# Substitutions in a minibinder for a Paenibacillus peptidase

A tyrosine sits on a helix of this Paenibacillus peptidase, with a leucine one turn away and charged side chains around it. That mixed surface and its neighboring loops formed the site for a 63-residue minibinder.

Target sequence: MKLQDVKKDYGLIVSLGSSCAPAINLKRYGLRKFSMPLDWMISYSLADVNRLLKNEFKNFMDFRNLHPLDETHFLLDDGDPVYLDHSRNNLSPSYFIRDSLYNIISAHDFPIIPGQGWSASYPAYRLKLEYRVGRFWNSLLSSDNSFFIRWFASAEQVLELHRILSKLLDNKKFTILILNPIPGLTLTREAEWGIGNVCVLEVPGDMNDYANWDYILQGISLNHS

Starting binder: MRTYEEVVKELKERYDELSISELARIFAELFEAMRSDFGLEEIREMLETEEGRRLLRKFLKAN

Structures and outcomes alike were computed rather than measured, with each substitution's effect inferred from how a structure predictor rated the interface.

Initially, the binder's Phe31, Phe38, Met46, Leu55 and Phe59 covered the target helix around Leu127 and Tyr131. Its Asp37, Glu42 and Glu45 formed salt bridges among the target's Lys128, Arg132 and Arg135. Each trial altered the baseline, the best binder so far.

Trial 1. Changing glutamate 5 to arginine, methionine 34 to arginine, leucine 55 to phenylalanine and lysine 58 to arginine was predicted to be strongly deleterious. Of the original residues, only Leu55 had packed firmly, against target Glu130 and Tyr131. The variant could not be placed reliably, and no single substitution could be blamed.

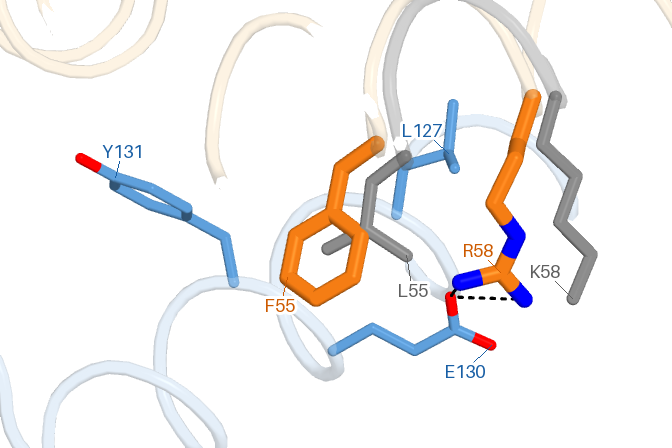
Leucine 55 to phenylalanine and lysine 58 to arginine, with old side chains gray, new ones orange, and target Leu127, Glu130 and Tyr131 blue. In every panel, a dashed line is a polar contact in that particular model; a bond that most other predictions lack is treated as absent in the text.

Trial 2. Glutamate 45 to phenylalanine was predicted to be highly deleterious. The glutamate had hydrogen-bonded to target Tyr131 and paired with Arg135. A phenyl ring can do neither, which may explain why no dependable complex emerged.

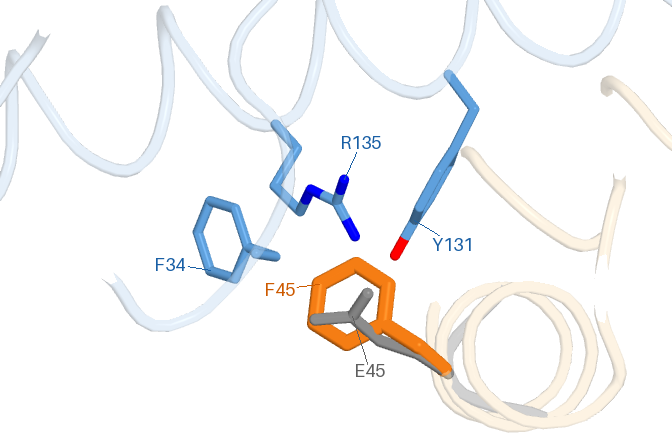
Glutamate 45 to phenylalanine, overlaid on the baseline pose near target Tyr131 and Arg135.

Trial 3. Phenylalanine 31 to methionine was predicted to be strongly beneficial and entered the baseline. Methionine kept the contact with target Ala124 but left Leu127, which binder Phe27 now reached. Binder Phe38 gained target Tyr131 and binder Lys58 paired with Glu130, while binder Glu45 lost its polar contacts. A slimmer, flexible side chain may have let the surfaces settle together.

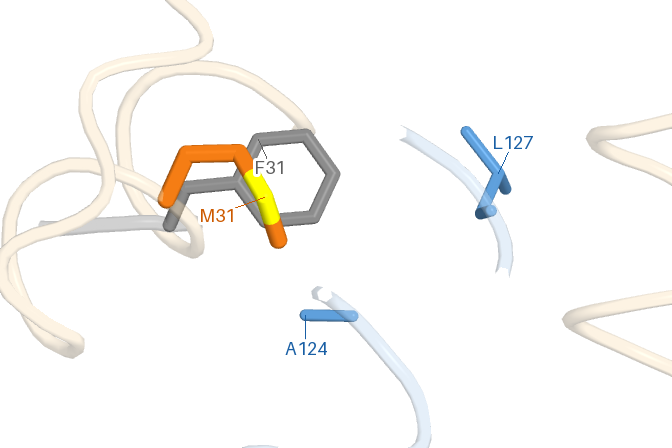
Phenylalanine 31 to methionine, beside target Ala124 and Leu127.

Trial 4. Together, serine 36 to aspartate, glutamate 45 to tyrosine, methionine 46 to tryptophan and leucine 55 to arginine were predicted to be severely deleterious. The binder's placement became uncertain. Its Met46 and Leu55 had both rested on target Tyr131, so added bulk or charge there was a possible cause.

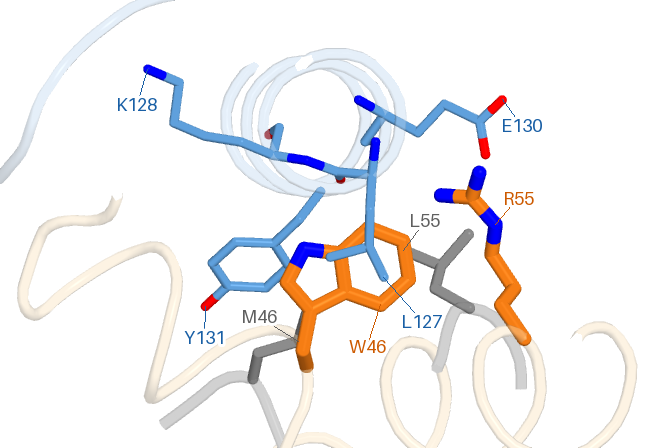
Methionine 46 to tryptophan and leucine 55 to arginine, overlaid on the baseline pose near target Leu127, Glu130 and Tyr131.

Trial 5. Lysine 9 to glutamate, phenylalanine 27 to leucine, leucine 56 to phenylalanine and asparagine 63 to alanine were predicted to be neutral as a set and were not kept. Target Leu127 lost its contact with binder position 27 and gained one with Phe56, perhaps an even trade. Position 9 stayed off the interface.

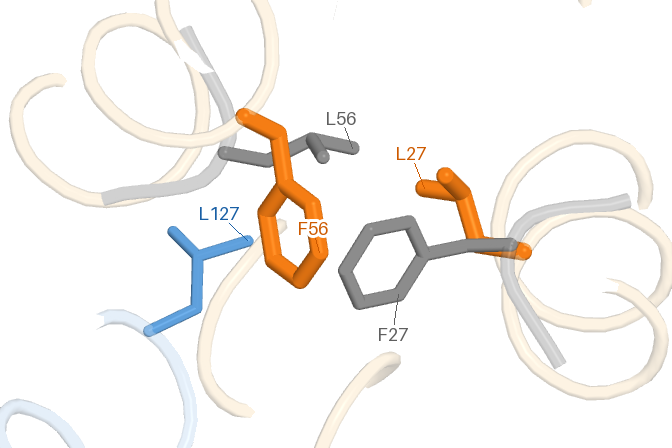
Leucine 56 to phenylalanine and phenylalanine 27 to leucine, around target Leu127.

Trial 6. For aspartate 37 to leucine, the prediction was strongly deleterious. The aspartate had formed salt bridges with target Lys128 and Arg132 and a hydrogen bond to the Asp78 backbone, despite the like charges of nearby Asp77 and Asp109. Leucine lay against target Leu75 and Val82 instead, apparently a poor replacement for that polar network.

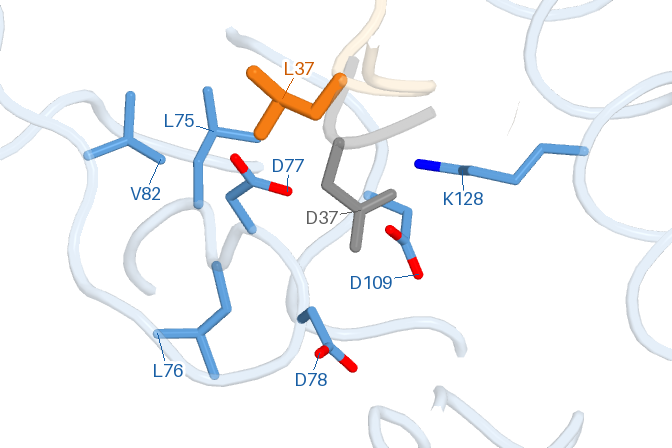
Aspartate 37 to leucine, among target Leu75, Asp77, Asp78, Val82 and Lys128.

Trial 7. The combination of tyrosine 4 to glycine, glutamate 45 to phenylalanine, lysine 58 to asparagine and asparagine 63 to phenylalanine was predicted to be highly deleterious. No trustworthy arrangement remained. Losing the salt bridge from binder Lys58 to target Glu130 could have contributed, as could putting a flexible glycine in the binder's first helix.

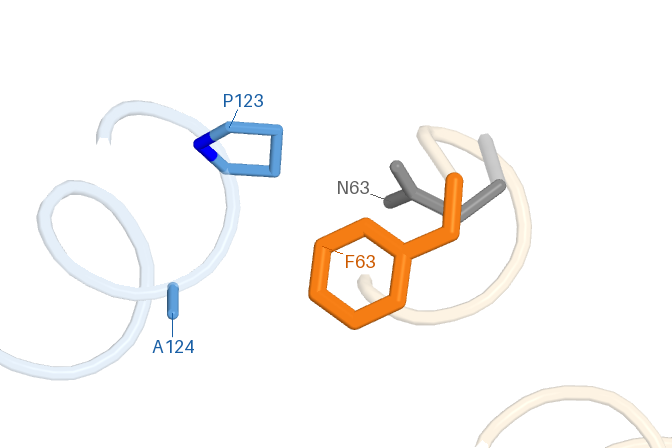
Asparagine 63 to phenylalanine, overlaid on the baseline pose near target Pro123 and Ala124.

Trial 8. Serine 36 to glutamine, aspartate 37 to glutamine, leucine 56 to methionine and phenylalanine 59 to methionine were jointly predicted to be severely deleterious. The binder lost both the charge of Asp37 and the ring that had covered target Pro123 and Leu127. Either loss might explain why it found no clear position.

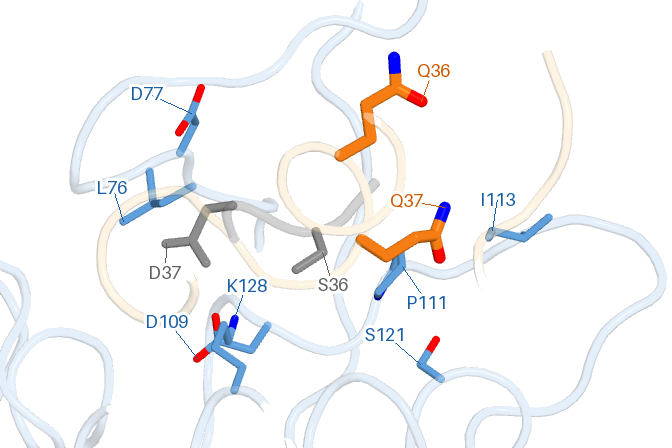
Aspartate 37 to glutamine and serine 36 to glutamine, overlaid on the baseline pose near target Asp77, Asp109 and Lys128.

Trial 9. Changing methionine 46 to leucine was predicted to be deleterious. From the binder's third helix, methionine had spanned target Leu127 and Tyr131, whereas leucine reached only Tyr131. Binder Leu55 also left that tyrosine, and Lys58 lost its salt bridge. The longer, unbranched side chain probably fitted better.

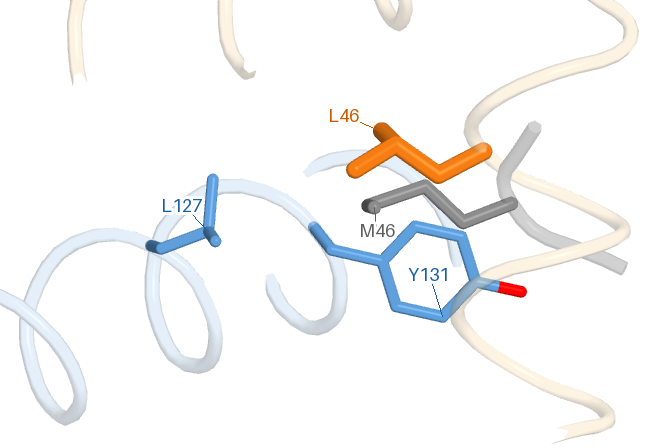
Methionine 46 to leucine, beside target Leu127 and Tyr131.

Trial 10. Leucine 56 to phenylalanine was predicted to be beneficial and was carried forward. The leucine, on the binder's fourth helix, had only grazed target Leu127. The larger ring packed against it, plausibly outweighing a lost contact between binder Met34 and target Ala124.

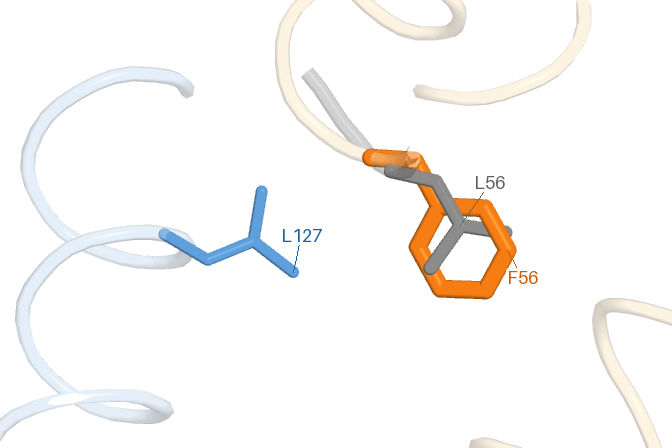
Leucine 56 to phenylalanine, beside target Leu127.

Trial 11. Phenylalanine 27 to leucine came out neutral in the prediction, leaving the baseline unchanged. Leucine still met target Leu127, although binder Phe56 no longer did. An aromatic ring seemed unnecessary at position 27.

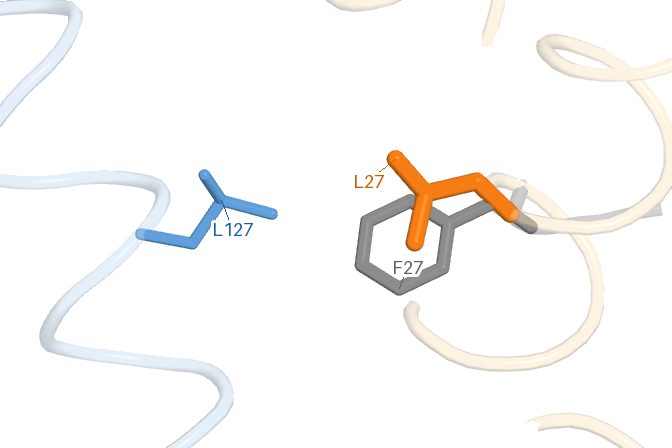
Phenylalanine 27 to leucine, beside target Leu127.

Trial 12. Glutamate 42 to aspartate was predicted to be strongly deleterious. The glutamate had lain against target Tyr131 while bridging Arg132 and Arg135, and without it the binder could not be placed with confidence. Aspartate keeps the charge but is one carbon shorter, suggesting that reach mattered.

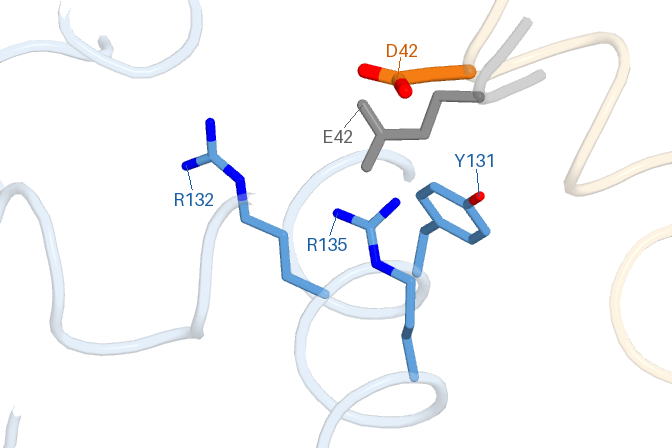
Glutamate 42 to aspartate, near target Tyr131, Arg132 and Arg135.

Trial 13. With glutamate 42 changed to tyrosine, the predicted effect was again highly deleterious, and the complex was poorly defined. Tyrosine offers length but no negative charge for the two target arginines. The position appeared to need both.

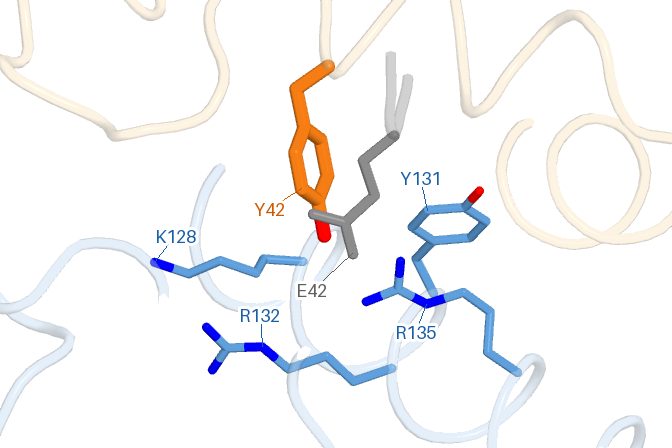
Glutamate 42 to tyrosine, near target Lys128, Tyr131, Arg132 and Arg135.

Trial 14. Serine 21 to aspartate, phenylalanine 27 to leucine, leucine 30 to alanine and asparagine 63 to serine were predicted to be beneficial together, and all joined the baseline. Their own contacts hardly changed and did not explain the gain. Elsewhere, binder Tyr4, Met31 and Met34 picked up target Ala124, Leu127 and Ser121, respectively, while binder Phe56 left Leu127. The benefit may have come from this indirect repacking.

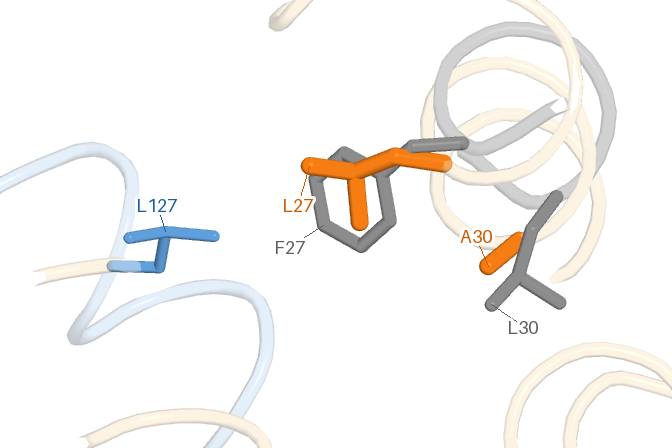
Phenylalanine 27 to leucine and leucine 30 to alanine, with target Leu127.

Trial 15. Changing tyrosine 4 to valine, glutamate 5 to aspartate, leucine 27 to alanine and glutamate 45 to arginine was predicted to be severely deleterious. The smaller residues at binder positions 4 and 27 lost target Ala124 and Leu127, while binder Arg45 merely brushed Tyr131. The binder shifted, and its Met31, Met34 and Arg35 each lost a contact. The individual effects could not be separated.

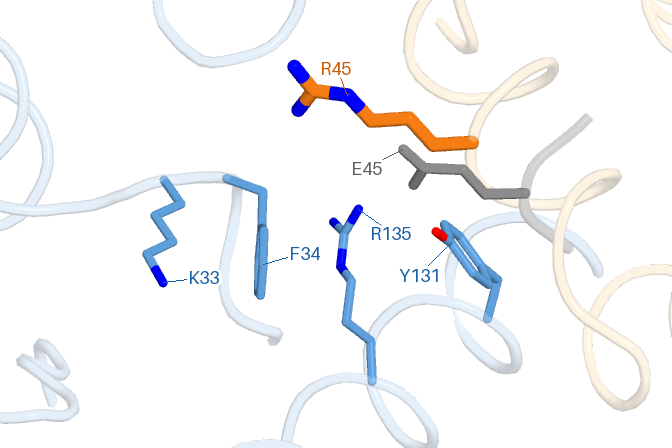
Glutamate 45 to arginine, near target Lys33, Phe34, Tyr131 and Arg135.

Trial 16. Serine 36 to glutamine was predicted to be neutral and was not retained. The loop serine had scarcely reached target Lys128. Glutamine hydrogen-bonded to that lysine and the target's Asp109 backbone, and packed against Ala124, Tyr125 and Lys128. Binder Tyr4 lost Ala124, however, possibly cancelling the gains.

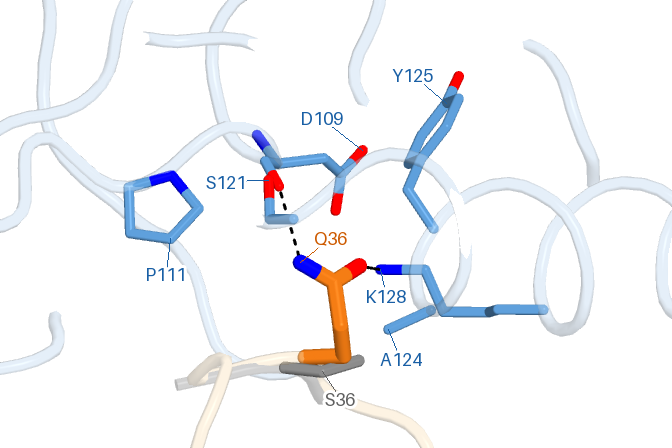
Serine 36 to glutamine, among target Asp109, Ala124, Tyr125 and Lys128.

Trial 17. For methionine 34 to phenylalanine, the prediction was neutral, so the baseline stood. Methionine had rested on target Ser121, and the ring added Pro111, Ile113, Ala120 and Ala124. The contacts did not explain why this wider footprint brought no advantage.

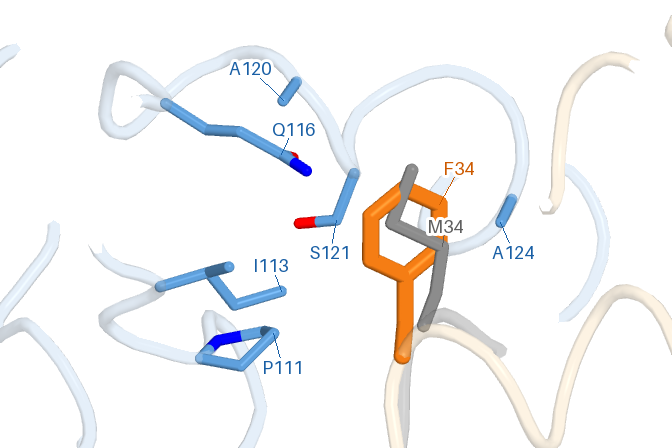
Methionine 34 to phenylalanine, among target Pro111, Ile113, Ala120, Ser121 and Ala124.

Trial 18. Tyrosine 4 to threonine was predicted to be deleterious. The tyrosine had reached target Ala124, but threonine made no lasting contact. Binder Met31, Met34 and Phe59 also lost packing, suggesting that the large ring helped seat the surrounding interface.

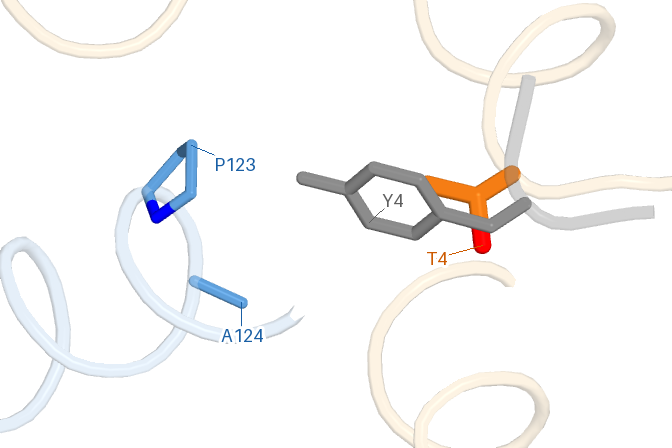
Tyrosine 4 to threonine, near target Pro123 and Ala124.

The best design overall came from trial 14, with a confidently predicted interface that ranked far above the start. It carried Met31 from trial 3, Phe56 from trial 10, and Asp21, Leu27, Ala30 and Ser63.

Final binder: MRTYEEVVKELKERYDELSIDELARILAEAMEAMRSDFGLEEIREMLETEEGRRLFRKFLKAS

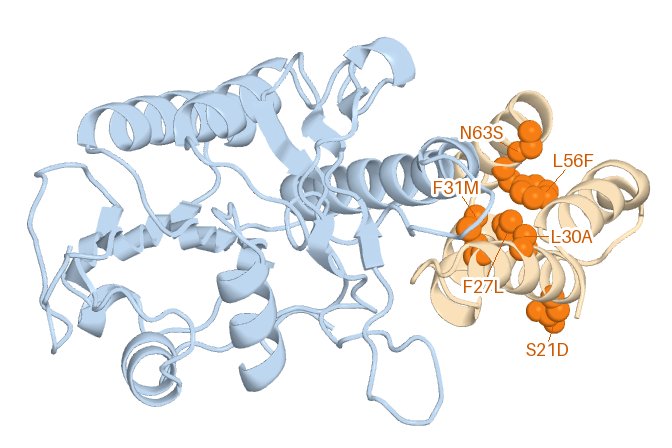
The final complex, with the target pale blue, the binder pale orange, and side chains that differ from the start as orange spheres.

For this target, the predictions favored a fitted hydrophobic cover over Ala124, Leu127 and Tyr131, supplied by binder Tyr4, Leu27, Met31, Phe38, Met46, Leu55 and Phe59. In single substitutions, methionine outranked phenylalanine at 31 and leucine at 46, tyrosine outranked threonine at 4, and phenylalanine outranked leucine at 56. Position 27 accepted leucine or phenylalanine.

They also favored two acidic anchors on the binder: Asp37 facing target Lys128 and Arg132, and Glu42 facing target Arg132 and Arg135. They argued against removing either charge, shortening Glu42 or putting phenylalanine at 45, and gave no advantage to the extra contacts of Phe34 or Gln36.